# Edits to a minibinder against a SETD7 N-terminal domain-containing protein

The target was the histone-lysine methyltransferase SETD7 N-terminal domain-containing protein from a Marinimicrobia bacterium.

Target sequence: MDNNKYYRDGQLKESRSYKNNLRHGQWINYYKNGQIHYKQSYIDDKLHGKKVSYYQDGTLAFQGSFNFGKRDGNWIYFSDKGKIVKNILYKNGKLISS

Starting binder sequence: MDEEDAEDELEDLLIMYEIYKEQLRESGNLSPSERRAIRAALSELEELLQEAASEKSSSDFEEDEDEDED

The two are predicted to dock like this:
């Protein structure tokens, strides 16, 4: 069974990993130009670990972490010129400060 | 798939939407092609948000139109 998602022209849109019909492992989403849009990881259908996302030119757009499905820690968002424009702190999915 | 992931994806999209809008506010530093790219990205995000609002039918999708008339 094909787990991946594709654009209409057949290009890879999302590389997907599953275990026992649950999302598990690294998931990588791509822009149509073939550059990575974001990477994130699952443990048994729960987002867990680091998420990193990029602009279409490959520069860092944001990064943050999940703890078993909930945002946790600092989520840092950048401009396309590398300037930090938002830093949002979460604890167990709850916004603490921004 | 579940609604937690959909909500999380929407949250990132909304944050990126605001970041793009802020970049346009600083438009004195943008080339015409950069401005076009940002407007295209905003258009794409607005379509996704409108689809979500249309699906729920009761969701209020509010555009921030701060003075931006054109």

All structures and binding outcomes below came from computed predictions, and none was measured.

## Design 1: D2→N, D5→N and E11→S

In the starting binder, the initial baseline, loop residue D2 grazed target R23. On helix 1, D5 formed a salt bridge with R23, while E11 paired with target R71 and hydrogen-bonded to target Y90. The edits were predicted to hurt binding. No reliable pose emerged. Removing acids that faced arginines probably cost electrostatic attraction, although no single edit could be blamed.

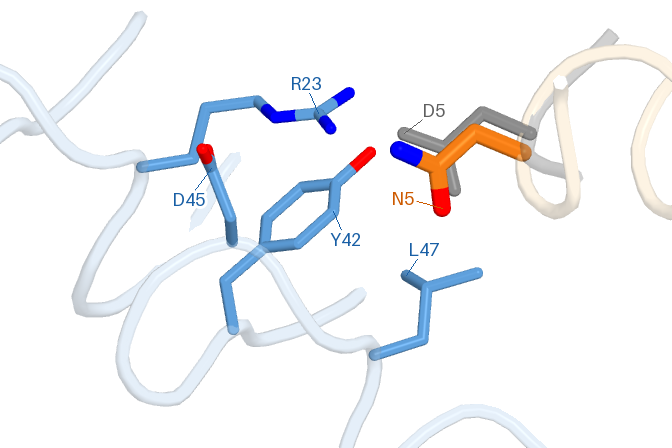
Binder D5→N, with the old side chain gray, the new one orange, and target R23, Y42, D45 and L47 blue. Throughout, dashed lines are the polar contacts of just the one model drawn; some don't hold up in repeat predictions, and the text doesn't count them.

## Design 2: D12→Q

Binder D12, on helix 1, formed salt bridges with target K51 and R71, lay against F62 and hydrogen-bonded to Y77. This edit seemed to weaken predicted binding, and the binder could not be placed with confidence. Glutamine is both neutral and longer than aspartate, and either difference could have disrupted these contacts.

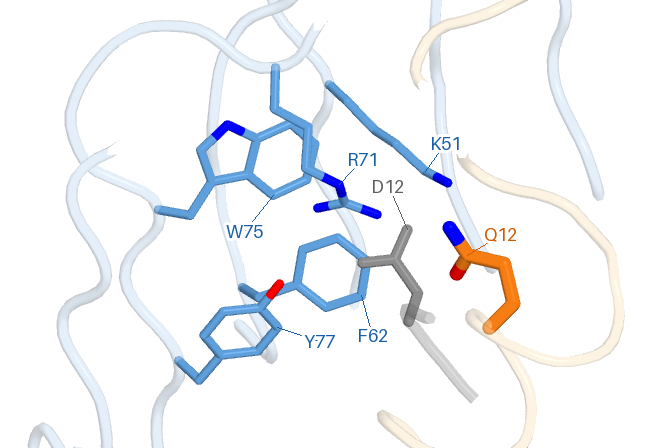
Binder D12→Q laid onto the baseline pose, near target K51, F62, R71 and Y77.

## Design 3: D2→F, D5→S and E11→K

These edits again replaced the binder acids facing target R23 (D2 and D5) and R71 (E11). With them in place, predicted binding fell. The pose was uncertain. As in design 1, lost charge pairing was a plausible cause, and lysine may also have repelled R71.

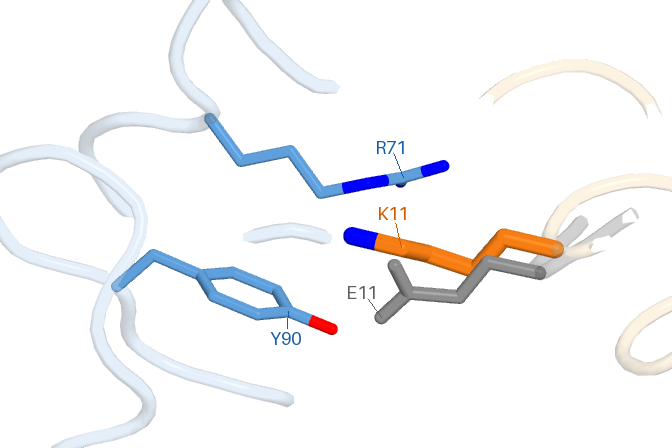
Binder E11→K laid onto the baseline pose, near target R71 and Y90.

## Design 4: Q50→A

Binder Q50, on helix 2, had no persistent contact with the target. The edit left predicted binding essentially unchanged. Alanine made no steady contact either, consistent with a position outside the interface, and the edit was not kept.

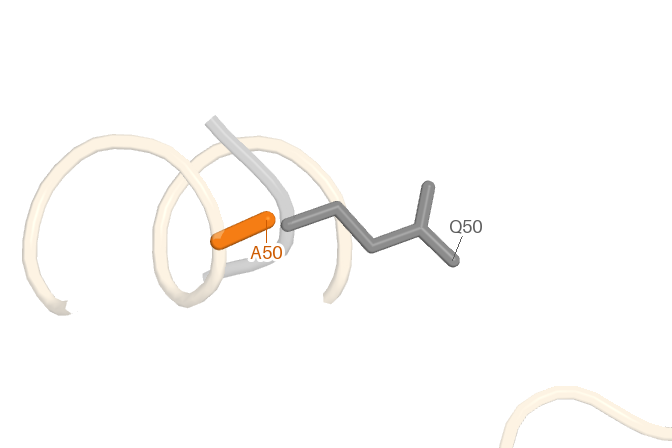
Binder Q50→A, with the old binder laid onto the new pose and no target residue close enough to draw.

## Design 5: D12→E and I15→R

On binder helix 1, D12 paired with target K51 and R71, and I15 rested against target Y77. Together the edits appeared to reduce predicted binding. No dependable pose was found. Glutamate kept the charge but lengthened the side chain, while arginine put a charge on a hydrophobic contact, so either could have been responsible.

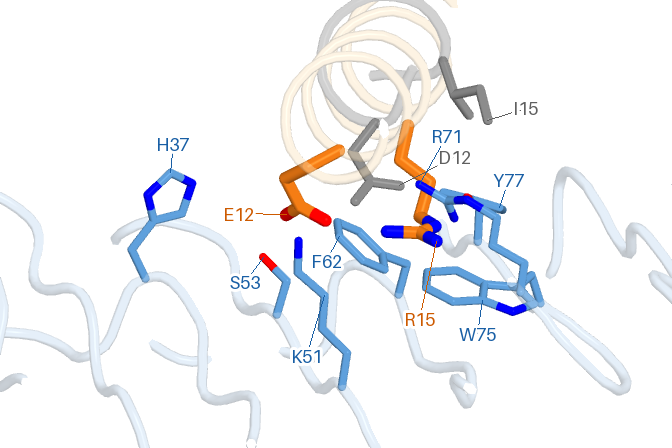
Binder D12→E and I15→R laid onto the baseline pose, near target K51, F62, R71 and Y77.

## Design 6: M16→L

Binder M16, on helix 1, sat against target Y55, A61 and F62. With leucine in its place, predicted binding rose sharply, and this design became the baseline.

L16 touched the same residues, so its contacts alone did not explain the gain. A branched, less flexible side chain that favors helices may have fitted this hydrophobic patch better. Elsewhere, binder Q23 gained a hydrogen bond to target D80, binder A41 a backbone hydrogen bond to target Q56, and binder E44 a contact with target Y31. Binder I19 lost its contact with target Y77.

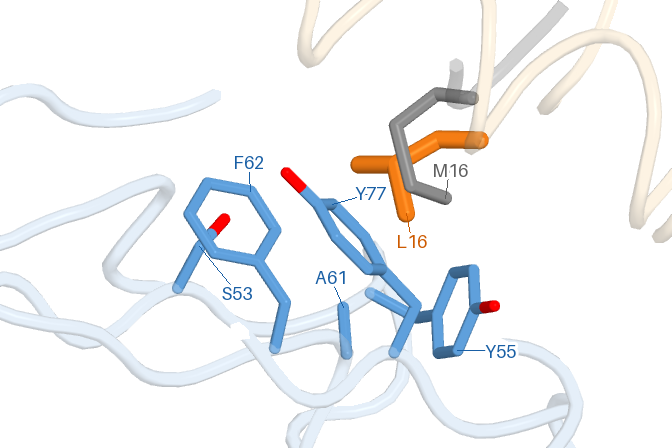
Binder M16→L beside target Y55, A61, F62 and Y77.

## Design 7: D2→N

In the new baseline, binder D2 formed a salt bridge with target R23. The edit made no clear difference to predicted binding and was not kept. N2 only brushed R23, and binder E44 lost contact with target K32. A salt bridge from a presumably mobile terminal loop seemed to contribute little, which pointed tentatively to binder positions 5 and 11 as the cause in design 1.

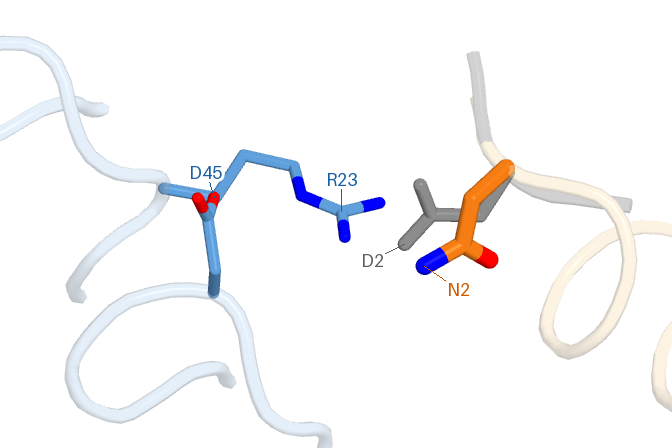
Binder D2→N near target R23 and D45.

## Design 8: D12→E

Binder D12 still engaged target K51, R71, F62 and Y77. This edit alone appeared to weaken predicted binding severely, leaving no reliable pose. Negative charge was therefore not enough. Together with the glutamine result, this suggested that the site needed the short reach of aspartate and could not accommodate an extra methylene group.

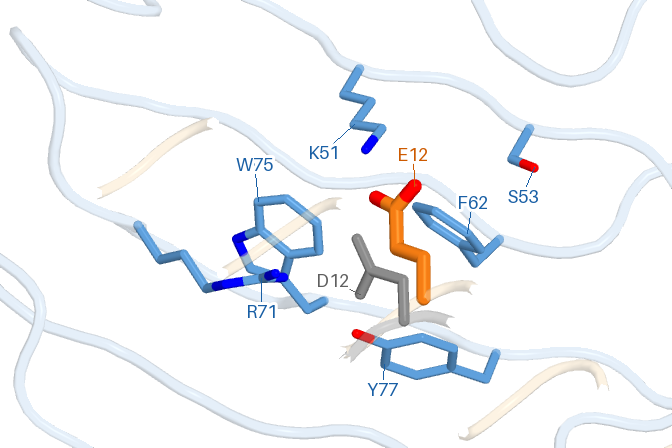
Binder D12→E laid onto the baseline pose, near target K51, F62, R71 and Y77.

## Design 9: I38→P and A41→D

On binder helix 2, I38 had no steady target contact, and the backbone of A41 hydrogen-bonded to target Q56. With these edits in place, predicted binding fell steeply. The complex could not be modelled confidently. Proline may have broken the helix, or aspartate may have been poorly tolerated so close to the target.

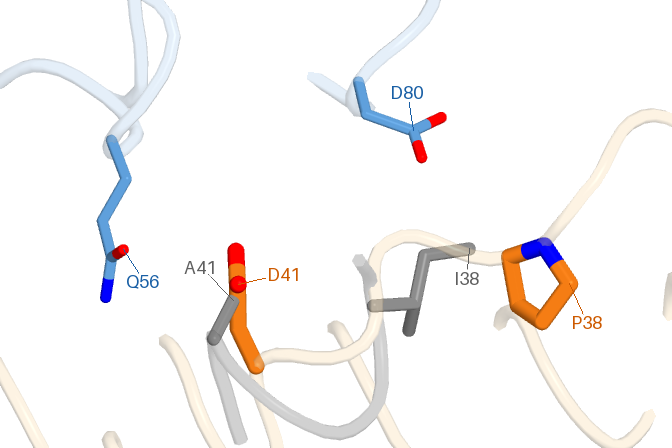
Binder A41→D and I38→P, with target Q56 and D80.

## Design 10: D12→W, Y20→R and E47→A

Binder D12 paired with target K51 and R71. Binder Y20, also on helix 1, lay against target Y55 and D80 and hydrogen-bonded to Q56, while binder E47, on helix 2, paired with target K32. The edits were predicted to hurt binding greatly, and no credible pose resulted. Bulky tryptophan was a likely culprit given the earlier edits at position 12, but the other edits also removed interacting side chains.

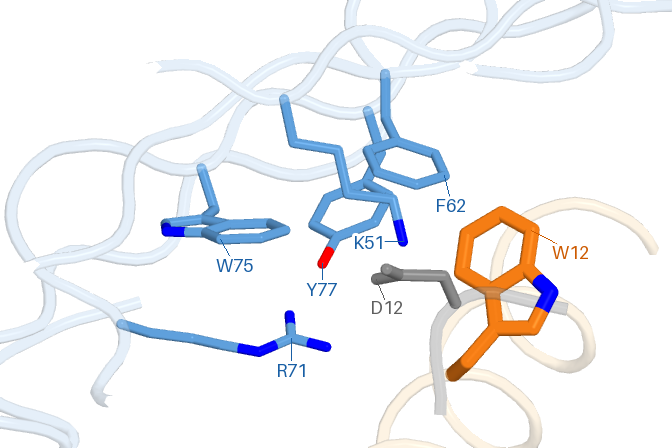
Binder D12→W near target K51, F62, R71 and Y77.

## Design 11: D8→F and E34→R

Binder D8, on helix 1, formed a salt bridge and a backbone hydrogen bond with target R71. Binder E34, on helix 2, had no lasting target contact. The pair appeared to strengthen predicted binding substantially and was carried into the baseline.

F8 kept the backbone bond and nestled against target L47, F66, G69 and R71. R34 formed a salt bridge with target D80, despite lying near the positive charge of target K81. Binder D5 gained contact with target L47, while hydrogen bonds from binder E11 to target Y90 and binder Y20 to target Q56 disappeared. Hydrophobic burial and the new charge pair could each have helped, but neither was tested alone.

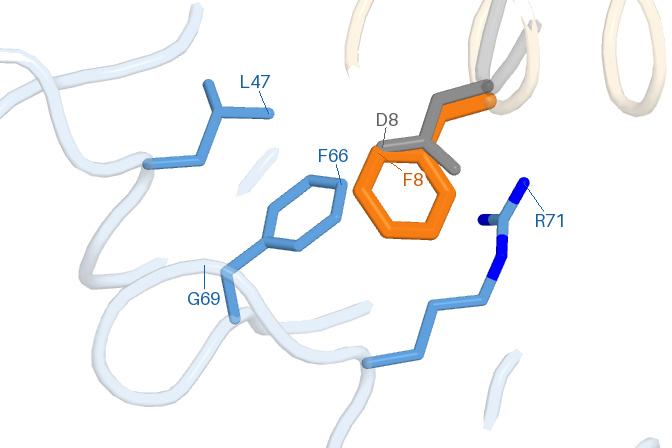
Binder D8→F beside target L47, F66, G69 and R71.

## Design 12: E9→S, I15→V and E51→K

On binder helix 1, E9 grazed target Y38, and I15 lay against target Y77 and K86. Binder E51, on helix 2, paired with target K13. With these edits in place, predicted binding dropped sharply, and the pose became unreliable. Lysine may have repelled K13, and the smaller valine may have loosened the packing, but the effects could not be separated.

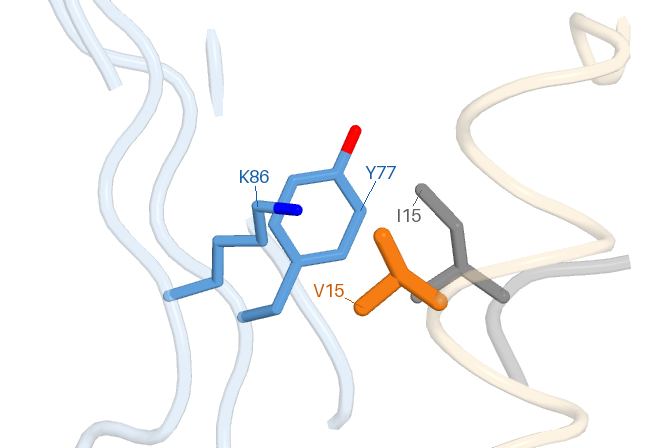
Binder I15→V near target Y77 and K86.

## Design 13: L48→M

Binder L48, on helix 2, rested on target Y31. The edit did not appreciably change predicted binding and was not retained. M48 reached target H37 as well as Y31, and binder Y20 regained its hydrogen bond to target Q56. The position apparently accepted either hydrophobic residue, and the added contacts brought no clear benefit.

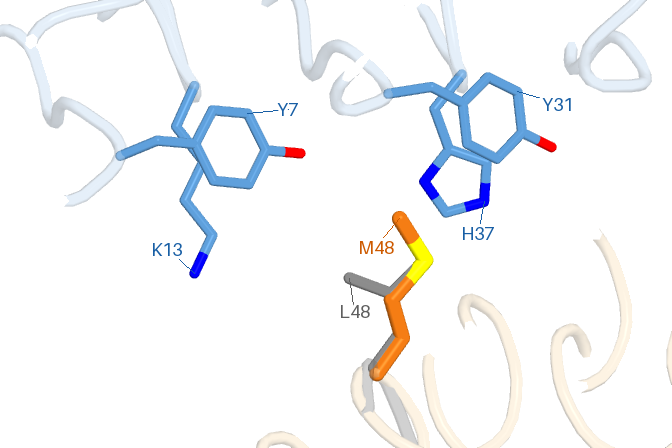
Binder L48→M near target Y7, K13, Y31 and H37.

## Design 14: E4→D

Binder E4, at the start of helix 1, made only a glancing contact with target G69. The edit seemed neutral for predicted binding, and the baseline stood. The shorter aspartate made no steady contact, suggesting that the original one mattered little.

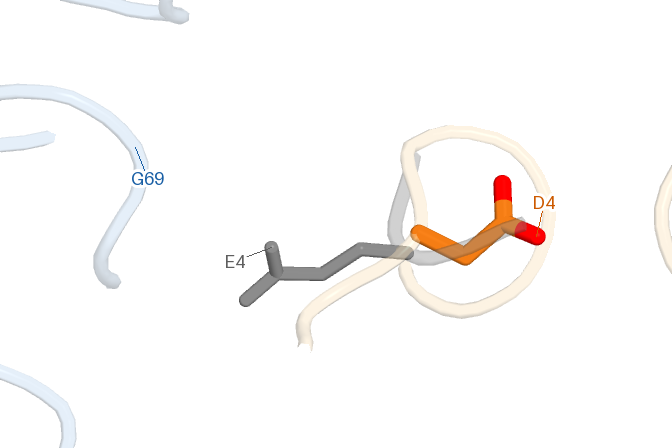
Binder E4→D near target G69.

## Design 15: D5→E, A37→R and L45→Y

Binder D5 paired with target R23, hydrogen-bonded to Y42 and lay against L47. On binder helix 2, A37 had no steady contact and L45 brushed target Q56. With these edits in place, predicted binding rose, and the design became the baseline.

E5 preserved the contacts of D5. R37 formed a salt bridge with target D57, and Y45 lay against target Y31 and hydrogen-bonded to Y31 and Q56. Binder E44 also gained a hydrogen bond to target Q56. The links from binder D2, F8 and A41 to target R23, G69 and Q56, respectively, were lost. Better polar anchoring of helix 2 was a plausible explanation, although no edit was isolated.

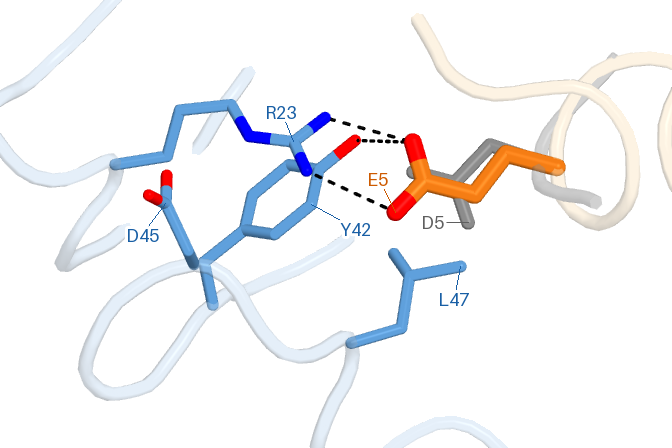
Binder D5→E beside target R23, Y42, D45 and L47.

## Design 16: E5→Q and E44→S

Binder E5 engaged target R23, Y42 and L47. Binder E44, on helix 2, lay against target Y31 and hydrogen-bonded to Q56 and the K32 backbone. The edits were predicted to hurt binding.

Q5 hydrogen-bonded to target Y38 and Q40 instead, and S44 only grazed Q56. Binder Y45 shifted toward target Y55, losing its packing on Y31 and its bond to Q56. Binder D2 paired with target R23 again and binder L48 regained target Y31, but these contacts apparently did not offset the lost charge at position 5 or the shorter reach at 44.

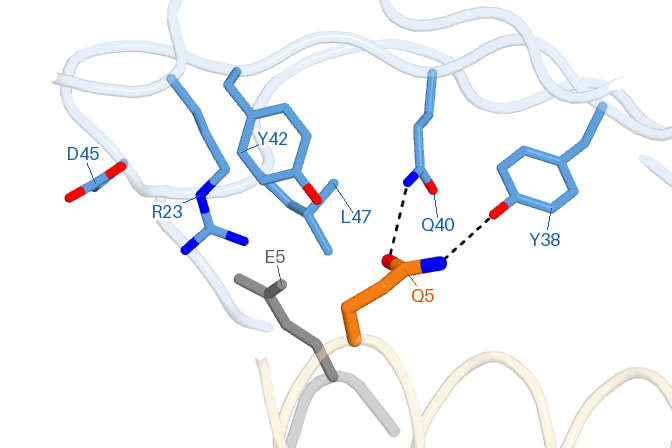
Binder E5→Q near target R23, Y38, Q40, Y42 and L47.

## Design 17: E9→N and A41→I

Binder E9 and A41 lightly touched target Y38 and Q56, respectively. The pair seemed to weaken predicted binding. N9 grazed target Y38 and K51, and I41 pressed against Q56. Binder E44 and Y45 lost their packing on target Y31, which binder L48 now contacted, and E44 lost its bond to the target K32 backbone. The larger isoleucine may have displaced helix 2, although losing the charge at position 9 could also have mattered.

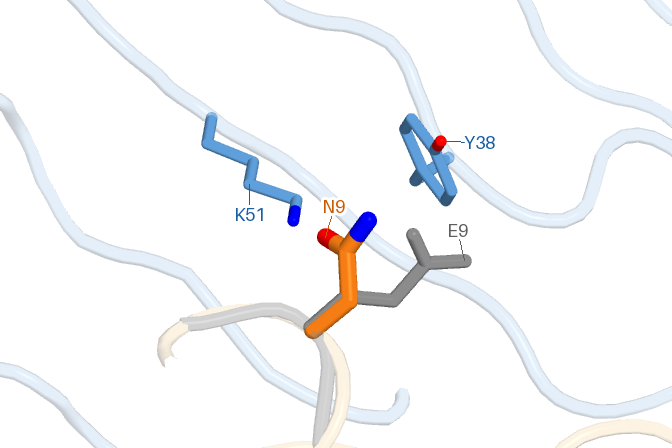
Binder E9→N near target Y38 and K51.

## Design 18: E9→N, A41→I and D64→A

This design repeated the edits facing target Y38 and Q56 and also replaced binder D64, a tail residue without steady contacts. With all three in place, predicted binding fell below the baseline.

N9 hydrogen-bonded to target K51, I41 again pressed on Q56, and A64 brushed target R8. Binder E55 gained a salt bridge with target K5, but binder Y45 again gave way to L48 in packing on target Y31. The tail edit thus did not rescue the pair, whose recurring effect on Y45 was consistent with a shifted helix 2.

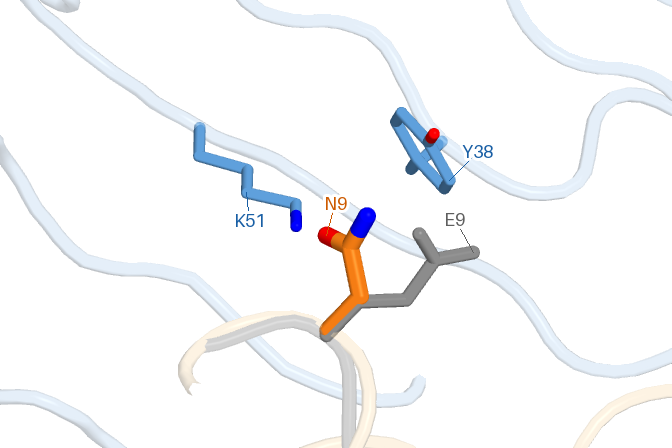
Binder E9→N in the design also carrying A41→I and D64→A, near target Y38 and K51.

## The final design and what the predictions favored

Design 15 was the best overall, combining D5→E, D8→F, M16→L, E34→R, A37→R and L45→Y. Its interface was modelled with confidence, and it was predicted to bind far better than the starting binder.

Final binder sequence: MDEEEAEFELEDLLILYEIYKEQLRESGNLSPSRRRRIRAALSEYEELLQEAASEKSSSDFEEDEDEDED

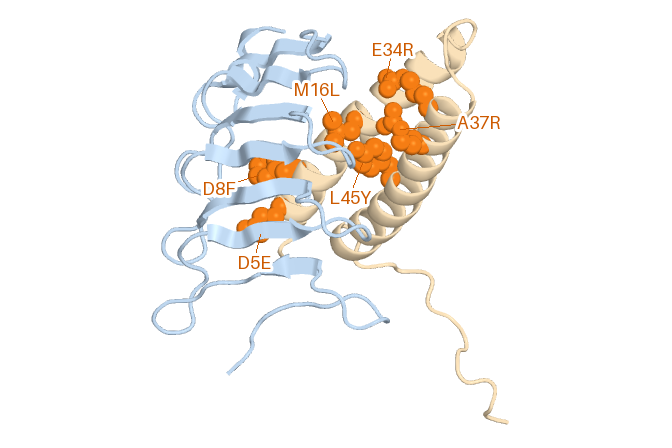
The final complex, with the target pale blue, the binder pale orange and side chains that differ from the start shown as orange spheres.

On binder helix 1, the clearest preferences came from single edits: aspartate at 12, facing target K51, R71 and Y77, and leucine at 16, against target Y55, A61 and F62. Combined edits also favored an aromatic residue at 8 against target L47 and F66, isoleucine at 15 against Y77, and acids at 5 and 11 facing R23 and R71. Binder I19 and Y20 extended the packing toward target V85 and Y55.

On binder helix 2, the evidence came mostly from combined edits. The predictions favored arginines at 34 and 37 opposite target D80 and D57, glutamate at 44 and tyrosine at 45 beside target Y31 and Q56, and acids at 47 and 51 opposite target K32 and K13. Binder positions 2, 4, 48 and 50 tolerated the single edits tried.

The predictions argued most firmly against any longer side chain at binder position 12, even an acidic one. More tentatively, they disfavored proline in helix 2, residues larger than alanine at 41, and neutralizing or reversing the helical acids that paired with the target's arginines and lysines.